A binder at this site on the ribonuclease P protein component faces a mixed chemical problem. Hydrophobic side chains from a helix and neighbouring strands lie among lysines, arginines and a few acids, so it has to cover greasy surface while accommodating the charges around it.

The target sequence is: MFSLPKLFRLKNENQIKLLFDKGKTITYGGITLKYLQTNDELKVGFSAPKRRFPKAVLRNKIKRRMRESFRLQYREILGVDFKGLGYFIFTSKKEVKTSDVHRTFTNILTKWKNSEA

The starting nanobody is: QVQLVETGGGLVQTGGSLRLSCKASGRDLDLYHIGWFRQAPGKERDFVAKILMLFGITTYADSVKGRFTISRDNASNMVYLLMNNLKPEDTAVYYCAARSINRPYTNGAEEYTYWGQGTQVTVSS

Modelled complex:
């Protein structure tokens, strides 16, 4: 059983600064991925902007759905040795269903994998 | 689609303090870096400080580090620059500026799309 607790979580402030200053962007299905190739093990984060989603319960639900979709798909699509920094931002104007988030992650992760070829 | 209005400039003595304010308006402000540049007469606009609105993470130019503090109030959509221990070389027009997180470049002025009108800060010796 795999999870994304502290081993894969992007929390380091300097890495977040670097990612948002110099990272590339993929937008698909109401989710925006900031990403940057590095030589370090994969670290990812998830955000739902407070101004668009003022209720914390909804923000936490959105983040959990994104995290779960990533957890279920990243090994198959990116590979176990994939390296880099990523931050997934929910930029849709409304809440979406779990199946839509999962399909969106399939596309975003495929685009991310292909960008590193 | 982002509008920025600076206030708070003025004349101050060397060693003094001043706080600049930037009122930001627009949709999706969380998806921007908002920051301050300054331009002295005959010079280019220089980066001063920025805040990544999504997380509140701050970045400073080396020349102001330890003297200036950038902060925000998300409820009022205000971004502040508190300038302490001011020196004559801090004299400039100060501009509030916004850059989308979708622009992957550095802290250069050319990556900032939206600009305020500027506010004059003059530090007398």
């Amino acid at each position: 059983m795999f999870s994304l607790p502290k081993l894969f979580r992007l929390k380091n402030e300097n890495q977040i600064k670097l990612l948002f200053d110099k990272g590339k962007t993929i937008t698909y299905g109401g989710i925006t991925l900031k990403y940057l190739q590095t030589n370090d093990e994969l670290k990812v984060g998830f955000s739902a902007p407070k101004r668009r989603f003022p209720k914390a319960v909804l923000r936490n639900k959105i983040k959990r759905r994104m995290r779960e979709s990533f957890r279920l798909q990243y090994r198959e699509i990116l590979g176990v040795d994939f390296k880099g920094l990523g931050y997934f931002i929910f930029t849709s104007k409304k809440e979406v269903k779990t199946s839509d988030v999962h399909r969106t992650f399939t596309n975003i992760l495929t685009k991310w994998k292909n960008s590193e070829a | 689609q982002v509008q920025l209005v600076e206030t708070g400039g003025g004349l101050v003595q060397t060693g003094g303090s001043l706080r600049l304010s930037c009122k930001a308006s627009g949709r999706d402000l969380d998806l921007y870096h908002i920051g301050w540049f300054r331009q002295a007469p005959g010079k280019e606009r220089d980066f001063v400080a920025k805040i990544l609105m999504l997380f509140g993470i701050t970045t400073y130019a080396d020349s102001v580090k330890g003297r200036f503090t950038i902060s925000r109030d998300n409820a009022s959509n205000m971004v502040y620059l508190l300038m302490n221990n001011l020196k004559p070389e801090d004299t400039a027009v100060y501009y509030c500026a916004a850059r989308s997180i979708n622009r992957p470049y550095t802290n250069g002025a050319e990556e900032y799309t939206y600009w305020g009108q500027g506010t004059q800060v003059t530090v007398s010796s």

Numbering runs sequentially along each chain, without an antibody scheme. Every structure and every effect on binding here is computed, not measured. Each candidate is compared with the incumbent, the best design so far.

## L29W and M53E

What is the expected effect of L29W in CDR1 with M53E in CDR2? Binding is likely much impaired. Binder W29 rests against target R51 as leucine did, while E53 loses methionine's faint contact with that arginine. Binder D30 gains a salt bridge to target R52 but loses its contact with P49 and its hydrogen bonds to the target backbone at K50 and R51. That disruption may be the cost, though neither replacement can be singled out.

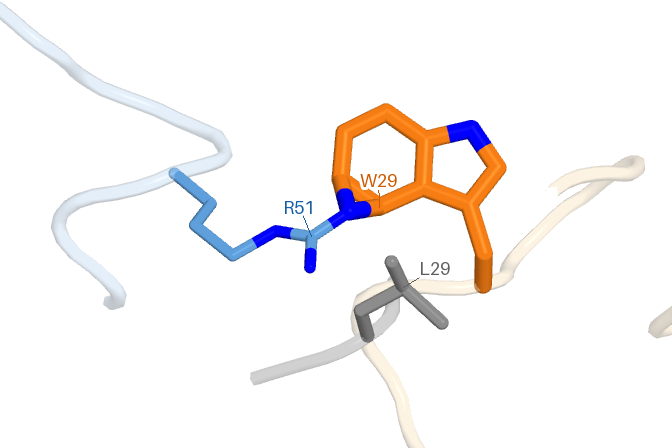
L29W near target R51, with the old binder laid onto the new pose; the old side chain is gray, the new one orange and target residues blue. The close-ups each come from a single predicted structure, whose polar contacts are dashed; the description keeps to bonds found in a majority of the models.

## L54P and I57L

Is the CDR2 variant with L54P and I57L a stronger binder? No, it is predicted to be far weaker. In the incumbent, binder L54 touches target F20, P49 and I89, and binder I57 lies along the target helix at E13, I16 and K17. The candidate has no reliable pose, so its contacts cannot be read. Proline might distort the loop, but that is conjecture.

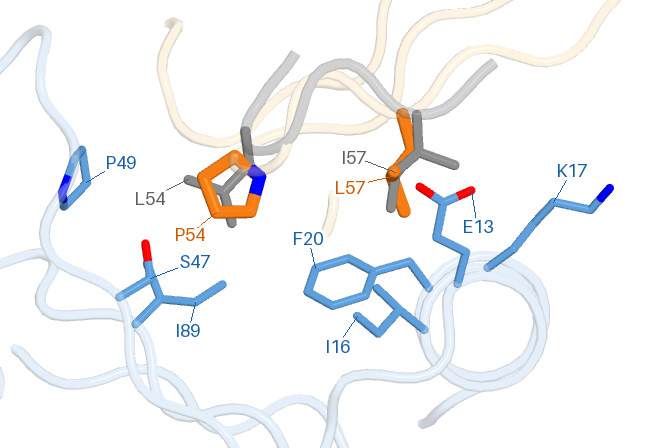
L54P and I57L with target E13, I16, K17, F20, P49 and I89.

## R103I and P104R

Before R103I and P104R go on an order sheet, do they hurt binding? No, they are predicted to help. Neither CDR3 position had a steady contact, and I103 still has none. Binder R104, however, lies against target G23 and K24 and hydrogen-bonds to the backbone of K22. Arginine's reach plausibly extends the interface, although position 103 could contribute indirectly. Both replacements enter the incumbent.

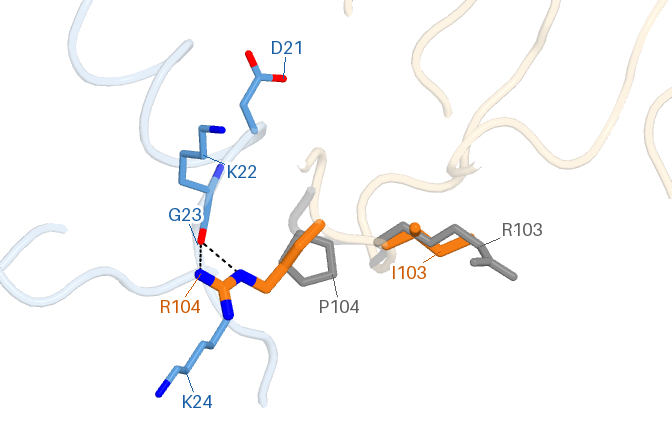
R103I and P104R beside target D21, K22, G23 and K24.

## I101R

Is I101R, in CDR3, likely to hurt the interaction? Yes, it likely does. Binder I101 covers part of target F20 and makes a backbone hydrogen bond to K34. Arginine exchanges these for a hydrogen bond to target T27. Some contacts appear elsewhere, but binder D30 again loses its bonds to the target backbone. The new polar contact seems a poor trade for covering an aromatic ring.

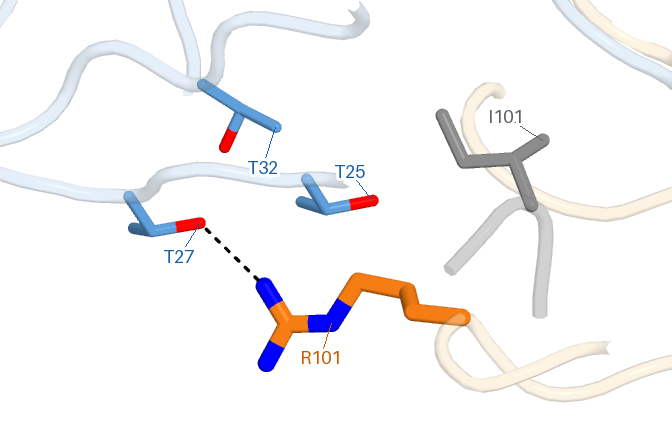
I101R near target T25, T27 and T32, with the old binder laid onto the new pose.

## L54Q

Which word fits the predicted binding of L54Q, stronger or weaker? Weaker. Glutamine hydrogen-bonds to target S47 but gives up leucine's contacts with F20, P49 and I89. Binder L31 also slips off target T91. This nonpolar patch appears better served by a hydrocarbon side chain than by an amide.

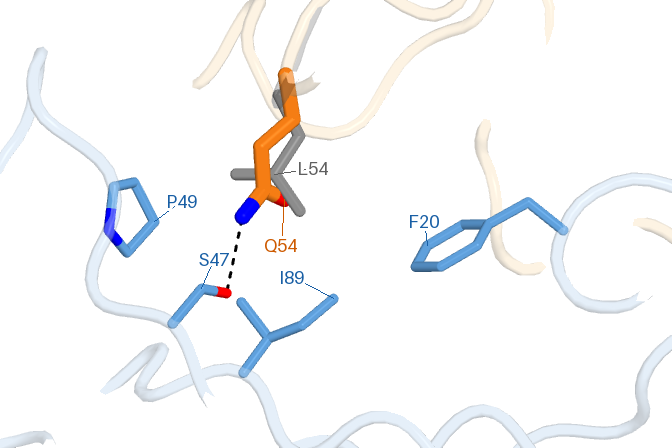
L54Q among target F20, S47, P49 and I89.

## K50H and F55H

Is the nanobody going to bind worse with K50H and F55H in CDR2? Yes, far worse in the prediction. Binder K50's salt bridge to target D21 becomes a hydrogen bond from a probably neutral histidine. Binder F55 touched target I16, F20, S47 and Y87, whereas the smaller, more polar H55 reaches only I16. Either loss could matter.

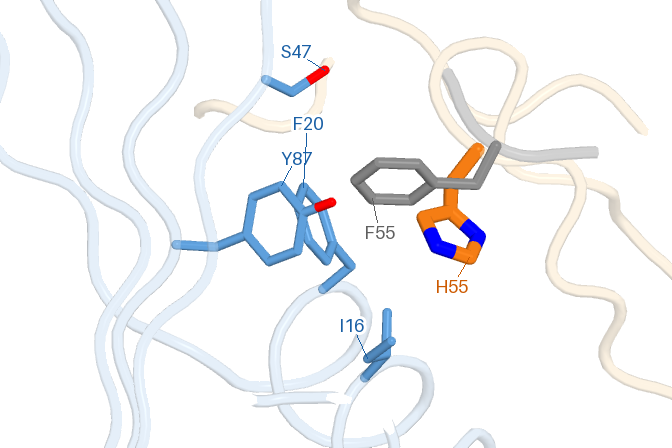
F55H with target I16, F20, S47 and Y87.

## L31G and T59V

How are L31G in CDR1 and T59V in CDR2 expected to compare with the incumbent? Binding is likely much impaired. Glycine removes binder L31's contact with target T91, while V59 settles against target K17, which threonine only grazed. Binder D30 also loses its bond to the backbone of target K50. A looser CDR1 is one possible explanation, but the two replacements are not separated.

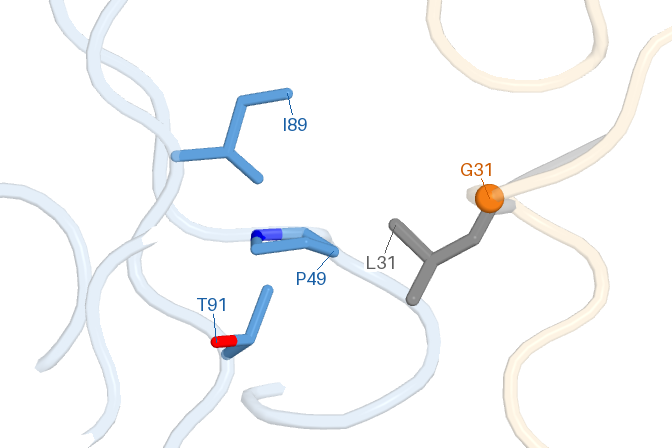
L31G near target P49, I89 and T91.

## I57V and N102H

Do I57V in CDR2 and N102H in CDR3 make a stronger binder? No, a weaker one is predicted. The shorter V57 keeps target E13 and K17 but no longer reaches I16. Binder H102 leans on target T25, where asparagine only brushed T25, T32 and K34. Losing hydrophobic contact with I16 could explain the result, though histidine may share responsibility.

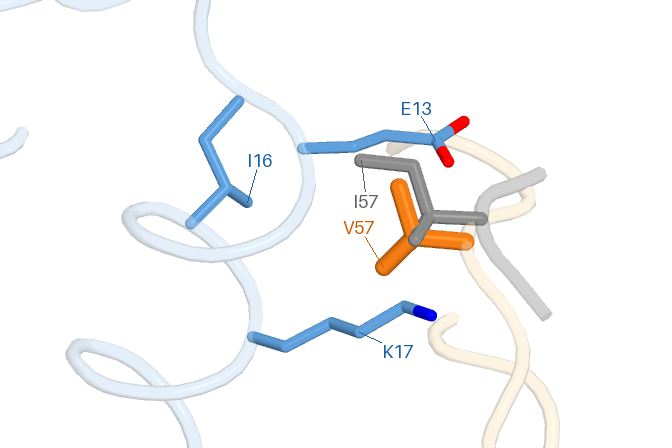
I57V beside target E13, I16 and K17.

## Y105G

Before ordering Y105G, should we expect it to hurt binding? No, this CDR3 replacement is predicted to help. The tyrosine's contact with target D21 disappears, while the hydrogen bond between their backbones survives. The contacts do not explain the gain; glycine may let the loop settle more comfortably. G105 joins I103 and R104 in the incumbent.

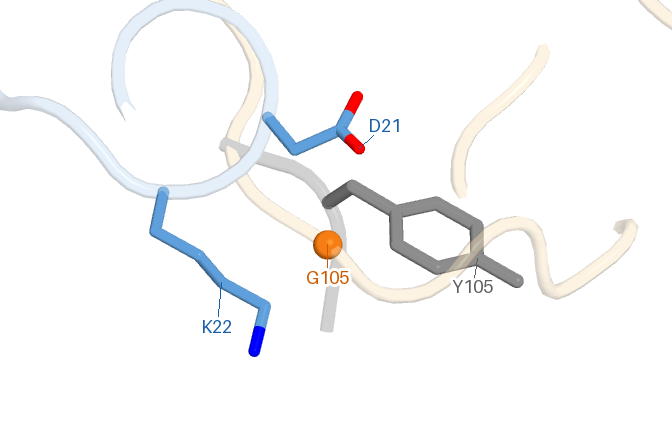
Y105G next to target D21 and K22.

## T58G

Might T58G, in CDR2, harm the interaction? No, it probably stays about the same. Binder position 58 hydrogen-bonds to target K17 through its backbone, which glycine does just as threonine did. The incumbent keeps T58.

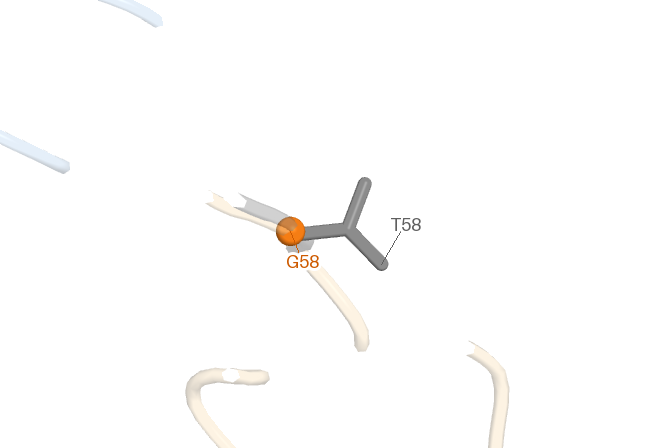
T58G, with no target residue close enough to be drawn.

## T58R

Is T58R predicted to bind more strongly or more weakly? Neither; about equally. The backbone bond to target K17 persists, and arginine adds no contact. With both glycine and arginine tolerated, the side chain here seems to matter little. T58 stays.

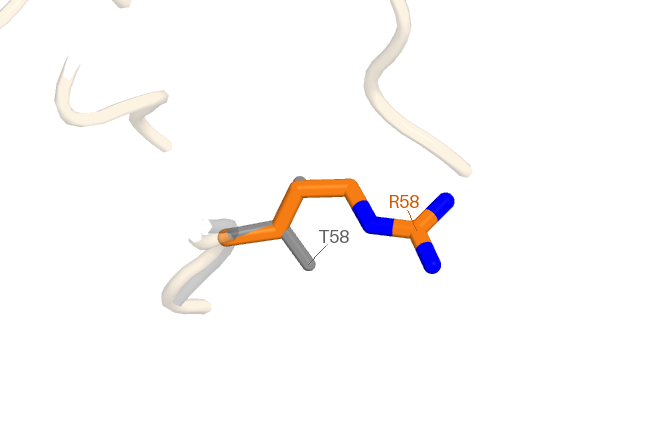
T58R, with no target residue near enough to show.

## I57D and R104H

Will I57D in CDR2 with R104H in CDR3 bind worse? Yes, the prediction is far worse. Binder D57 touches only target K17, giving up I16 and E13, whose negative charge may repel it. Binder H104 still lies along target K22, G23 and K24 but lacks arginine's bond to the K22 backbone. Binder N102 gains contact with target T25, but H33 loses its bond to the backbone of target F20, and R99 its salt bridge to target D21. The damage cannot be assigned to one replacement.

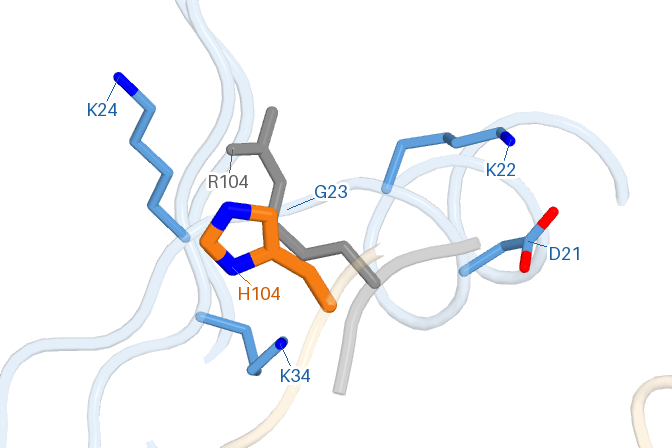
R104H with target D21, K22, G23, K24 and K34.

## N102L

What is the expected effect of N102L in CDR3? Binding is likely comparable. Leucine makes firmer contact with target T25 than asparagine did, to no clear benefit, so N102 stays. This tolerance hints that valine was the costly half of I57V with N102H, though histidine is never tested alone.

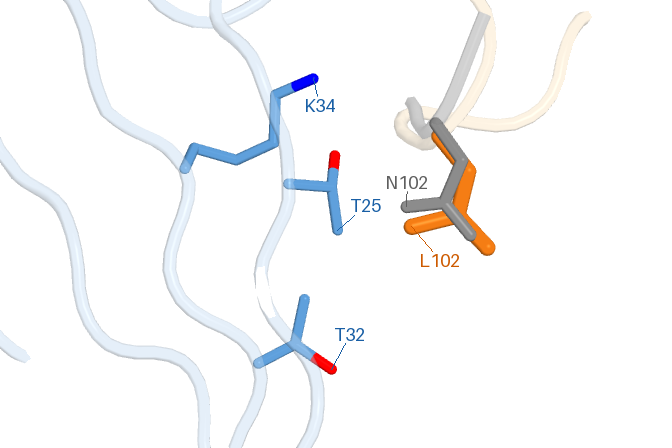
N102L near target T25, T32 and K34.

## L54E and T59Q

Is the CDR2 variant with L54E and T59Q a stronger binder? No, it is expected to be weaker. Binder E54 trades contact with target F20, P49 and I89 for a hydrogen bond to S47. Binder Q59 grazes target D21 instead of K17. The resemblance to L54Q suggests that losing leucine is again costly, although Q59 may contribute.

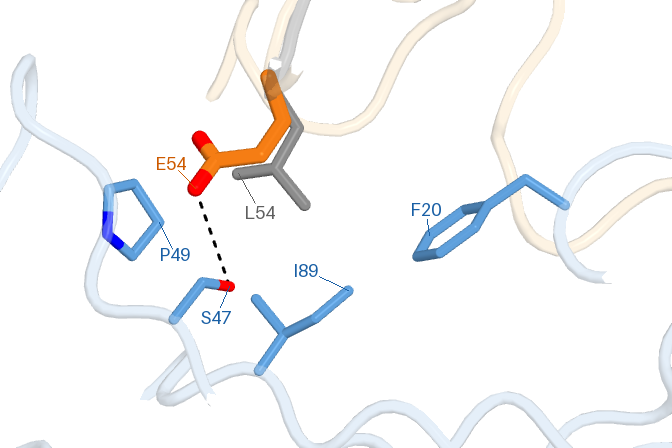
L54E among target F20, S47, P49 and I89.

## I57R

Before I57R goes on the order sheet, does it hurt binding? Yes, predicted binding suffers badly. Arginine still touches target E13, I16 and K17, so the contacts alone do not explain the drop. Putting a positive charge beside target I16 and K17 may be unfavorable. Every candidate that replaces binder I57 fares worse, but only this one isolates the position.

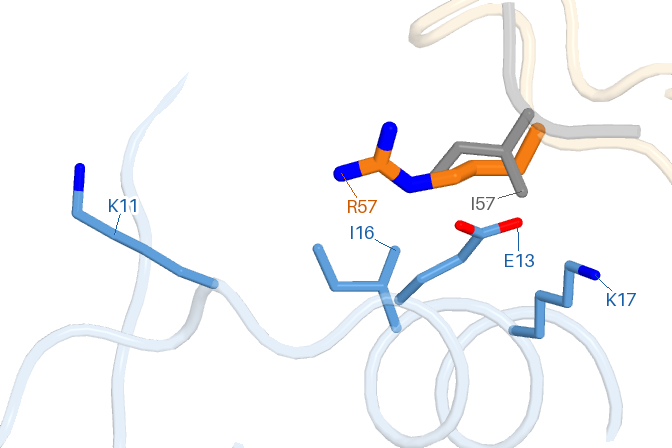
I57R with target K11, E13, I16 and K17.

## What this target wants

The best design carries R103I, P104R and Y105G. It has a confidently modelled interface and is predicted to bind far better than the start.

Its sequence is: QVQLVETGGGLVQTGGSLRLSCKASGRDLDLYHIGWFRQAPGKERDFVAKILMLFGITTYADSVKGRFTISRDNASNMVYLLMNNLKPEDTAVYYCAARSINIRGTNGAEEYTYWGQGTQVTVSS

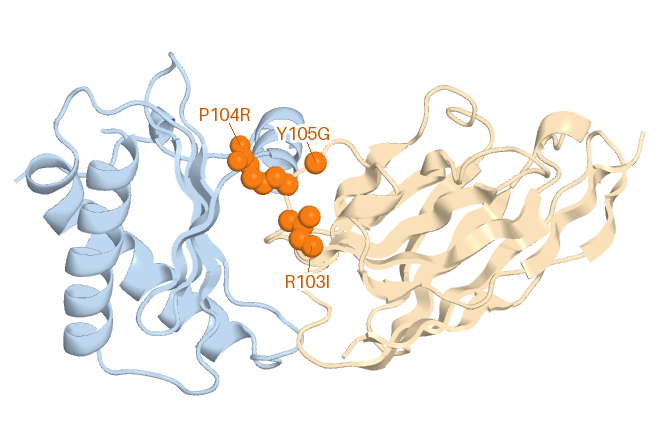
The final complex, with the target pale blue, the binder pale orange and side chains that differ from the start as orange spheres.

The predictions favor a hydrophobic centre: binder L52, L54, F55 and I101 around target F20, with I57 reaching target I16. Single replacements support keeping the aliphatic side chains at 54, 57 and 101. The case for F55, and for L31 against target T91, rests on paired replacements.

Around that centre, the modelled interface relies on matched charges. Binder D28 pairs with target R52, and D30 with R51 and the neighbouring backbone, while binder K50 and R99 pair with target D21. In CDR3, the predictions favor R104, introduced together with I103, reaching the backbone of target K22, and glycine over tyrosine at 105. Binder positions 58 and 102 tolerate the single replacements tried.

The main thing to avoid, by these predictions, is a polar or charged side chain in the hydrophobic centre, even one that gains a hydrogen bond.